# Designing a minibinder against nucleoside 2-deoxyribosyltransferase

The target was a nucleoside 2-deoxyribosyltransferase from the Terrabacteria group, a type of enzyme that transfers deoxyribose between nucleobases.

Target sequence: MFDLPNVEFNLNLAARLRKNGFVVYCPNENEAINDKTRTDITPEKVYLQDREELLASNVFLCQVSEDSGTMWEAGLMACLSTDVDPSRYYGVIGLATDIRLATVPDPAKSGIENQSWAVNAFVIGGLKTSLGVVGDVDSLIARLLEIRAEREETEDARS

The site included the target's strands at V23–Y25 and N58–Q63, the loop residues G21 and F22, and nearby helices, among them those spanning N10–N20 and L144–D156.

The binder had 71 residues, with a short N-terminal strand, a loop and three helices.

Starting design: SHYIYIPMKEEFKKVLARNNATAALNEDPEGRLAREVIDEYGAIFDFSDAEKEEIYRDAMRIYEERRRRRQ

Modelled complex:
């Protein structure tokens, strides 16, 4: 279940991404799997439908949080992009708008301060190893455009 | 969570023609709005004038085909 402020943010973000030339699947827009009055919507059906859309994409946008579904998706794309088919799957990019993440840990602080991240260090390490973490939508768009330029350069060299 | 497909330049020409420019033709069949849409995205992808015209021609062809099927 999506609460209303997150739904509005996600729909607005999808619109901004599409305006910049990206094709976007936003689960908030799939009413077929979001209608909780339907008795034929199972966890397996939700997973398989979303998985098909993820496998049709090349970047997973991970809104950095403690949401387990998001972490599962991030892990799947990280593996696809690194170990399965890096030419087809590009990776995972984190969007971290949480104020604690925007105040990147003070370099003078001990490792205890690093434990103030919104999510587990394994997740943050995975994002940094993949496509990185950005702090706002403008930075996200700039990063995605940079990725496209890098991939077009690689594709031109092969053709 | 969003799943993003980043199309390459040549692939995006087809996306733009089929979706955004054709939708603009539905609103303004004389094509002014469609050309504005193509110009806006052209700045993002550095389309040449020839590429923009190609996209417009493709969008018009798609628009006309869809209109004919609806009749």
């Amino acid at each position: 279940m999506f609460d209303l402020p997150n739904v509005e943010f996600n729909l607005n973000l999808a619109a901004r991404l599409r305006k910049n030339g990206f094709v976007v699947y936003c689960p908030n827009e799939n009413e077929a799997i979001n209608d909780k009055t339907r008795t034929d919507i199972t966890p397996e059906k939700v997973y398989l439908q979303d998985r098909e859309e993820l496998l049709a994409s090349n970047v997973f946008l991970c809104q950095v949080s403690e949401d387990s579904g998001t972490m599962w998706e991030a892990g799947l794309m990280a593996c696809l992009s690194t170990d399965v088919d890096p030419s087809r799957y590009y990776g995972v990019i984190g969007l971290a708008t949480d104020i604690r993440l925007a105040t990147v840990p003070d370099p003078a602080k001990s490792g205890i301060e690093n434990q103030s991240w919104a999510v587990n260090a394994f997740v943050i390490g995975g994002l940094k190893t993949s496509l990185g973490v950005v702090g706002d939508v403008d930075s996200l768009i700039a990063r995605l455009l940079e990725i496209r330029a890098e991939r077009e350069e690689t594709e031109d060299a092969r053709s | 969570s969003h799943y993003i497909y980043i199309p390459m330049k040549e692939e995006f020409k087809k996306v733009l023609a089929r979706n955004n420019a054709t939708a603009a033709l539905n609103e303004d069949p004389e094509g002014r709005l469609a050309r504005e849409v193509i110009d806006e995205y052209g700045a993002i992808f550095d389309f040449s004038d020839a590429e923009k015209e190609e996209i417009y021609r493709d969008a018009m062809r798609i628009y006309e085909e869809r209109r004919r099927r609806r009749q």

All structures and binding effects described here were computed, and none was measured. Each trial mutated the running best and was compared with it. At first this was the starting design, which the model could not place reliably on the target.

## Helix 2 and the N-terminal strand

Trial 1 made I44V in helix 2, and predicted binding was essentially unchanged. The smaller valine rested against the target's N20, but the isoleucine had no reliable placement to compare it with. The starting design remained the running best.

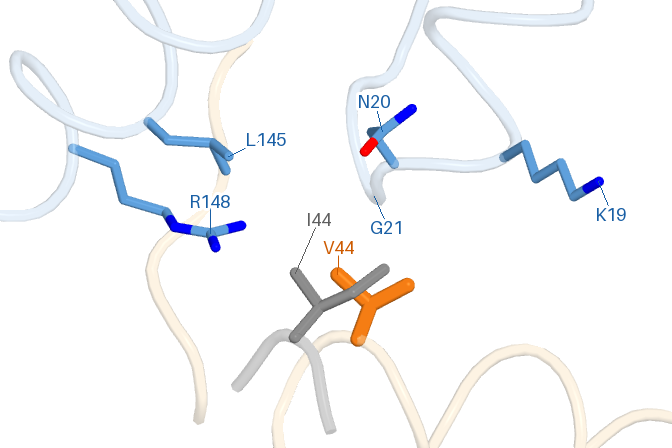
Close-up of I44V near the target's N20, L145 and R148, with the old side chain gray, the new one orange and target residues blue. In every panel, a dashed line is a polar contact in that particular model; the discussion ignores those that don't recur across predictions.

Trial 2 put I4W in the strand and was predicted to bind more weakly. Tryptophan is much bulkier than isoleucine and may have been hard to accommodate, but neither design had a dependable position on the target.

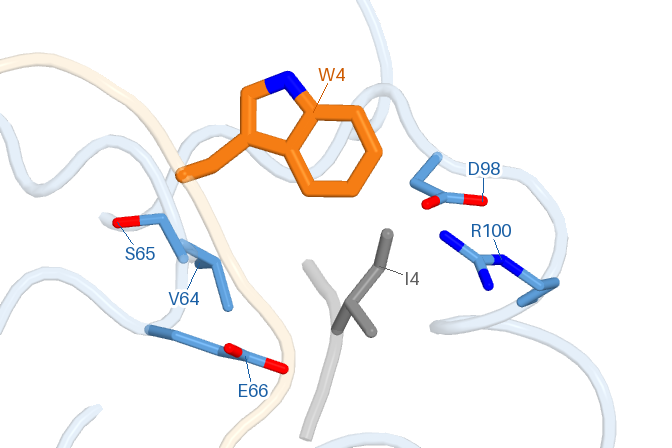
I4W with the target's V64, S65, E66, D98 and R100, the old binder overlaid on the new pose.

Trial 3, Y3K, was disfavored by the calculation. It exchanged an aromatic ring in the strand for a flexible, positive chain. The binding mode stayed uncertain, so no particular contact could be blamed.

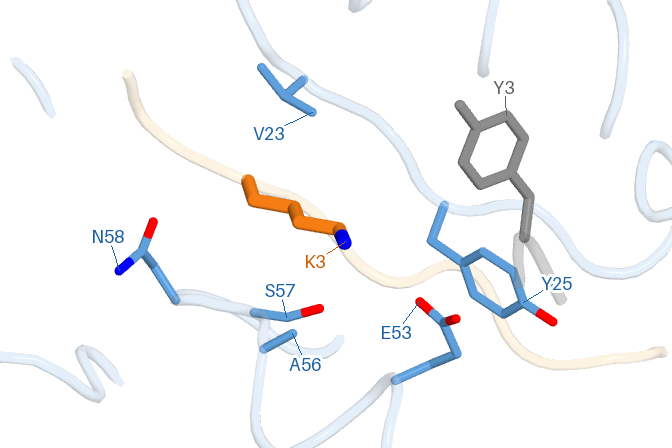
Y3K with the target's V23, Y25, E53 and N58, the old binder overlaid on the new pose.

Trial 4 tried Y3R, which also ranked worse and left the placement unresolved. The two results together suggested that a long, positive side chain was a poor substitute for tyrosine here.

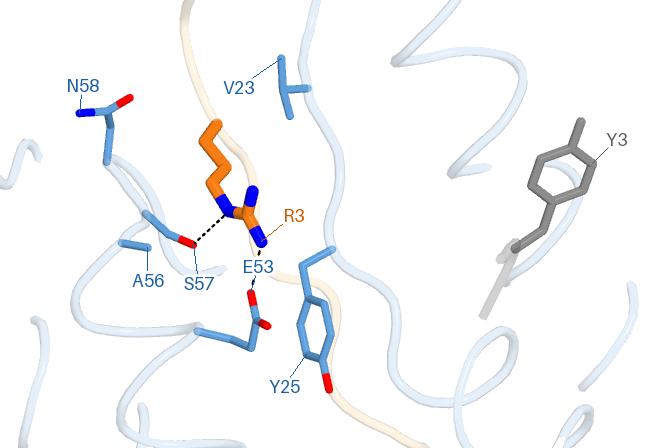
Y3R with the target's V23, Y25, E53 and N58, the old binder overlaid on the new pose.

In trial 5, the strand mutations H2M+Y5P came out behind in the prediction, again without a trustworthy complex. Proline lacks the backbone NH used in strand pairing, which was one possible cause, but the trial could not separate the two mutations.

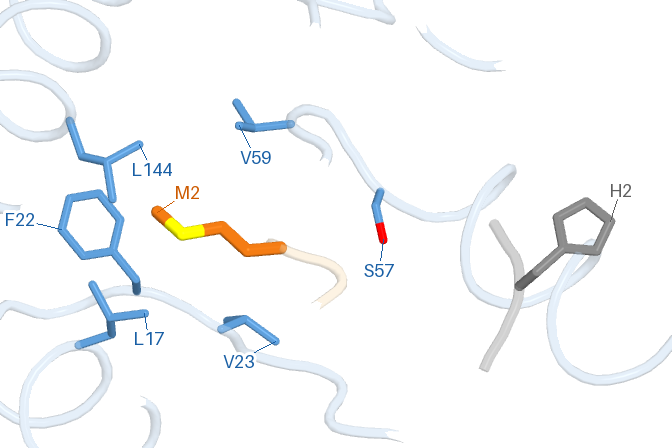
H2M with the target's L17, F22, V23 and V59, the old binder overlaid on the new pose.

Trial 6, S1A, ranked about level with the running best and was not kept. Removing the hydroxyl from the binder's first residue left its docking just as uncertain.

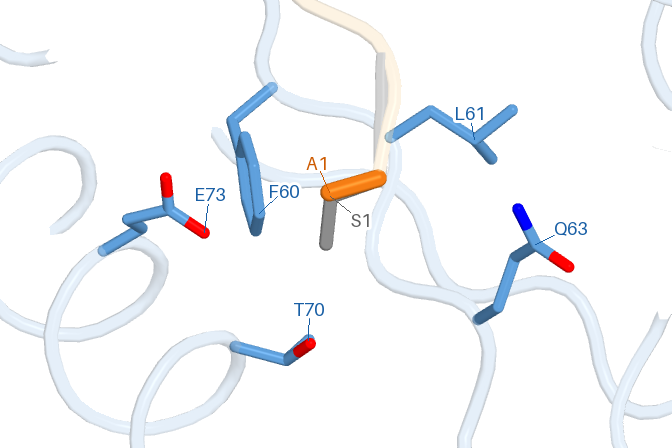
S1A with the target's F60, L61, Q63, T70 and E73.

Trial 7 introduced P7V in the loop after the strand, giving a poorer predicted binder. Proline restricts the backbone, so valine may have loosened the loop, though there were no reliable contacts to support that idea.

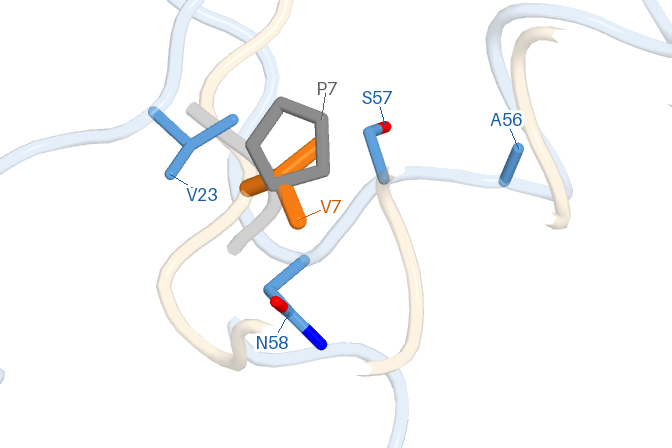
P7V with the target's V23, A56, S57 and N58, the old binder overlaid on the new pose.

## The loop and the helices

Trial 8 combined I6V+R66E and was predicted to bind more tightly. The binder now had a defined position. Its loop residue V6 nestled against the target's F22 and R148, while the V6 backbone formed a hydrogen bond with the target's N58. E66, a charge reversal in helix 3, had no consistent partner on the target. The contacts pointed toward valine, but this trial alone could not divide the credit. Both mutations were carried forward.

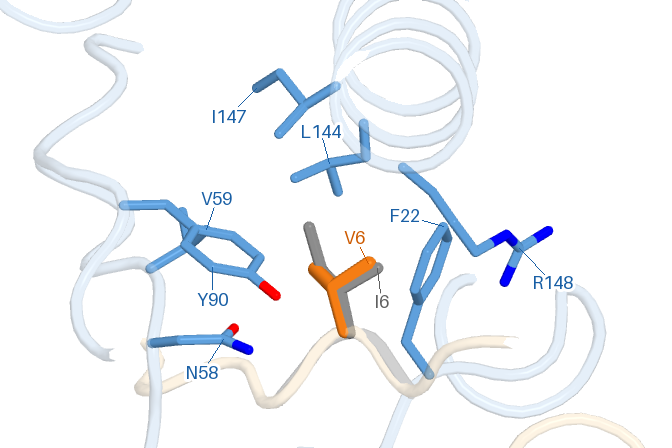
I6V with the target's F22, N58, V59, L144 and R148.

With E27H in helix 1, trial 9 ranked worse. The glutamate had only grazed the target's K19, yet with histidine the binder could no longer be placed reliably. Losing a negative charge near that lysine may have mattered, although so light a contact was a thin explanation.

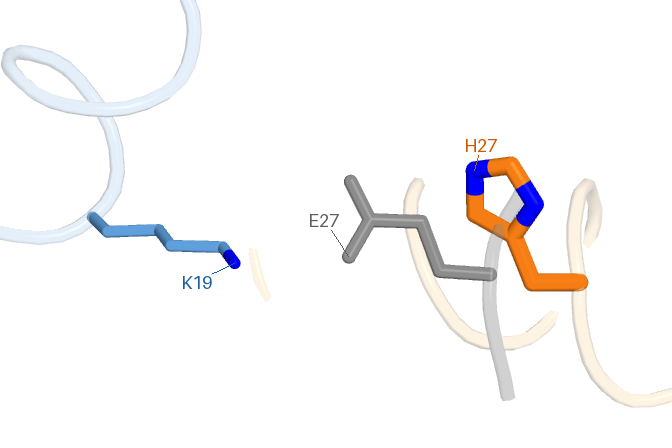
E27H beside the target's K19.

Trial 10, F45Y in helix 2, was a far better predicted binder and became the running best. Both rings lay against the target's L145, so the contact changes appeared elsewhere. The binder's I4 met the target's V59, its L16 met the target's N20, and its own N20 formed a hydrogen bond to the backbone of the target's K19. Binder Y5 lost its contact with the target's N58. The added hydroxyl may have shifted how the binder sat, but it had no identified partner on the target.

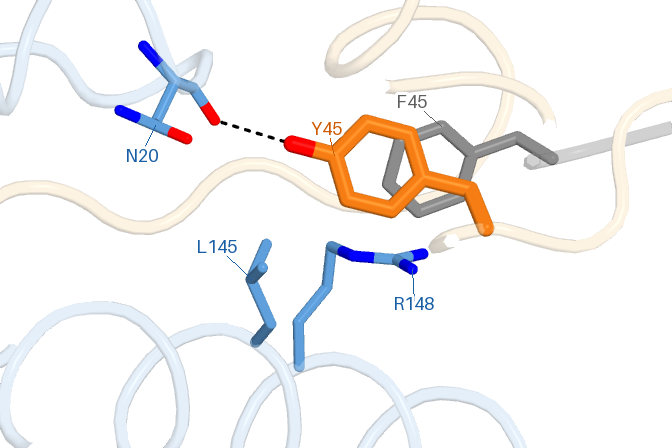
F45Y with the target's N20, L145 and R148.

Trial 11 placed A50E in helix 3, was favored by the calculation and was kept. Neither alanine nor glutamate maintained contact with the target. Elsewhere, binder A23 left the target's K19, and binder Y41 left the target's N20. These losses did not explain the gain, which may have been an indirect effect on the binder's helix or overall charge.

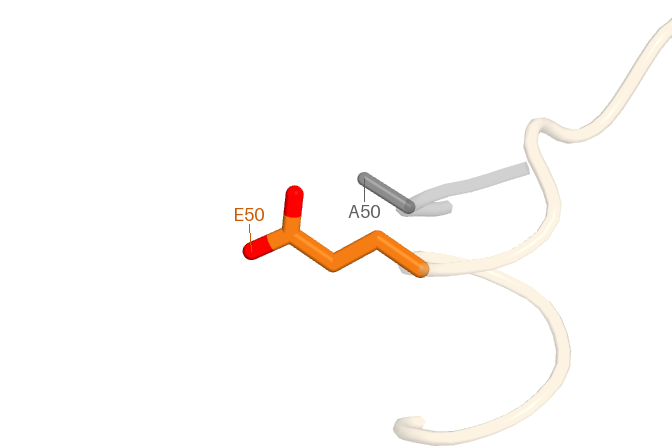
A50E, the old binder overlaid on the new pose, with no target residue near enough to draw.

## The loop, helix 1 and the strand

In trial 12, the loop mutation K9R was predicted to bind far more weakly. Lysine had formed salt bridges with the target's E155 and D156, and had lain against the target's E152 while hydrogen-bonding to it through the backbone. With arginine, the model lost a dependable placement altogether. Both residues are positive, so charge alone was apparently insufficient. Arginine's broad, flat tip may have fitted this acidic patch less well than lysine's compact amine.

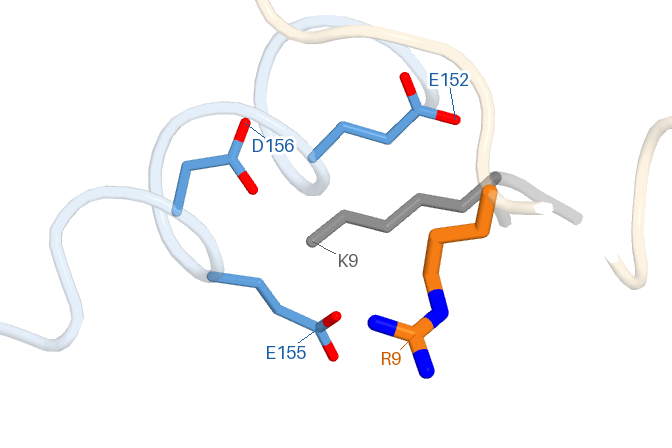
K9R with the target's E152, E155 and D156, the variant overlaid on the earlier design's pose.

Trial 13 restored the original loop residue with V6I and came out far behind in the prediction. Isoleucine kept valine's contacts with the target's F22 and R148 and the hydrogen bond to N58, and also reached V59, Y90, L144 and I147. Binder I4 gained contact with the target's L144, binder A23 touched the target's K19, and binder E27 formed a salt bridge with that lysine.

More contacts therefore did not mean a better design. The extra carbon may have crowded the pocket and displaced the binder, though the contacts did not establish this. By changing position 6 alone, the trial supported a real contribution from valine in trial 8.

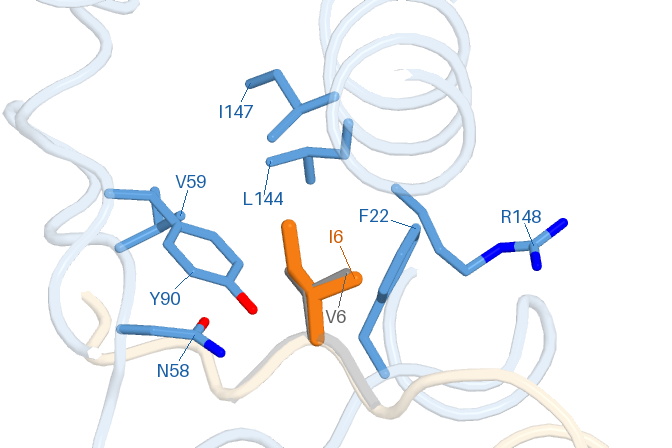
V6I with the target's F22, V59, Y90, L144, I147 and R148.

Trial 14 paired Y5V+N19E and ranked far worse. In the strand, valine preserved tyrosine's backbone pairing and packing with the target's V23, and added contact with S57. In helix 1, glutamate still leaned on the target's R18 but lost asparagine's hydrogen bonds to the backbone of R18 and F22. Binder K9 also stopped packing against the target's E152. Asparagine can donate hydrogen bonds to backbone carbonyls, whereas charged glutamate cannot. That made N19E a plausible cause, but neither mutation was tested alone.

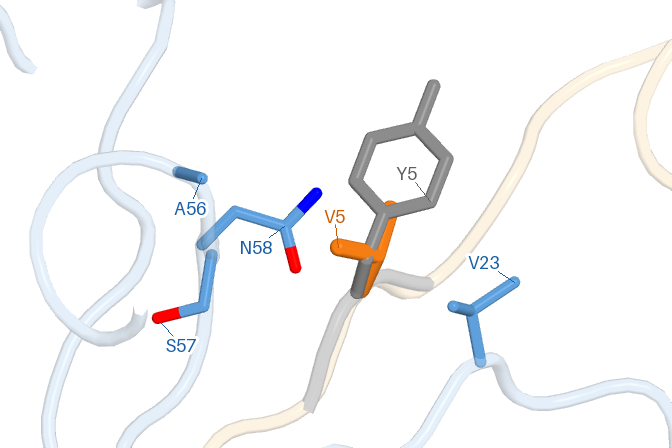
Y5V with the target's V23, A56, S57 and N58.

Trial 15, L16H in helix 1, was strongly disfavored by the calculation. Leucine had covered the target's N20 and G21, while the histidine variant had no reliable binding mode. Glycine leaves a shallow surface that a nonpolar side chain can approach closely, and a rigid, polar ring probably suited it less well.

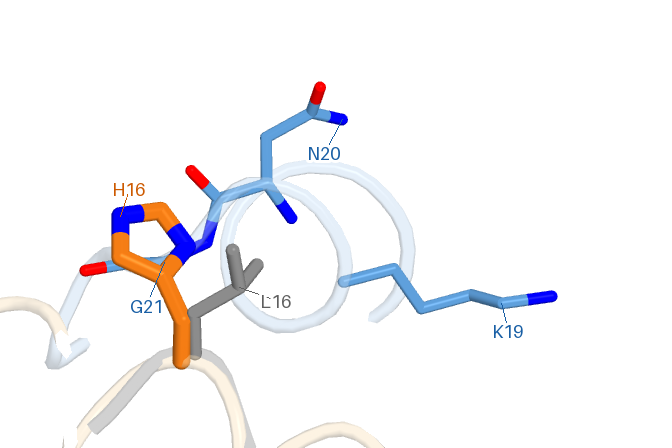
L16H with the target's K19, N20 and G21, the variant overlaid on the earlier design's pose.

Trial 16 made the strand mutation H2M on its own, and the result was predicted to bind more tightly. Like histidine, methionine sat among the target's N10, L13, A14, V24, C26 and L61 and paired with the L61 backbone. It gave up histidine's hydrogen bond to the N10 backbone. Meanwhile, binder S1 gained a backbone hydrogen bond to the target's Q63, and binder I4 exchanged contact with the target's L17 for L61.

A flexible, nonpolar chain probably matched this largely hydrophobic pocket better, and the mutation was kept. The result cast suspicion on Y5P in trial 5, although that trial had used a different parent design.

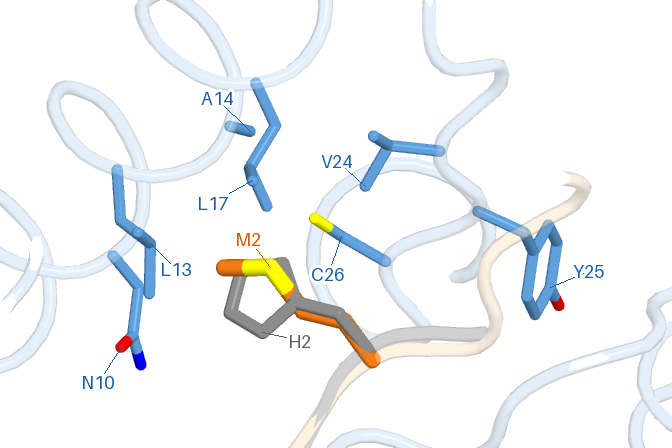
H2M with the target's N10, L13, A14, V24 and C26.

## The assembled interface

The best design overall came from trial 16 and carried H2M+I6V+F45Y+A50E+R66E. It ranked far better than the starting design, and its predicted interface was confident.

Final design: SMYIYVPMKEEFKKVLARNNATAALNEDPEGRLAREVIDEYGAIYDFSDEEKEEIYRDAMRIYEEERRRRQ

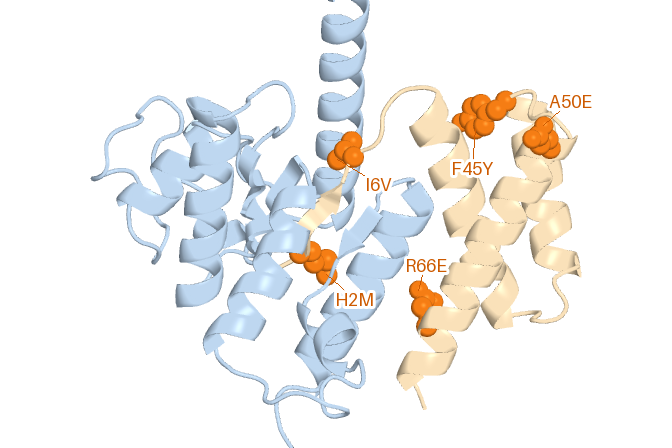
The whole final complex, with the target pale blue, the binder pale orange and side chains that differ from the start as orange spheres.

## What the target wants from a binder

The predictions favored a binder whose positions 2–5 formed a strand, pairing through the backbone with the target's V23 and Y25 and with N58, V59 and L61. Methionine suited the hydrophobic pocket at position 2. Y3 lay against the target's Y25, L54 and F60 and hydrogen-bonded to E73, while I4 met F22 and L61. In the early, uncertainly placed designs, lysine or arginine at 3, tryptophan at 4, valine at 7 and the pair containing proline at 5 were all disfavored.

In the loop, the calculation favored a small, branched valine at 6 and a lysine at 9, facing the target's E155 and D156. In helix 1, the modelled interface used aromatic F12 against the target's G21, L145 and R148, nonpolar L16 over N20 and G21, and the amides of binder N19 and N20 to bond with the target's backbone. Tyrosine at 45 and glutamate at 50 were also favored, for reasons the contacts left unclear.

The predictions argued against isoleucine at 6, arginine at 9, histidine at 16 or 27, and Y5V+N19E. On this target, even a conservative substitution could carry a large predicted cost, so side-chain shape deserved as much attention as charge or hydrophobicity.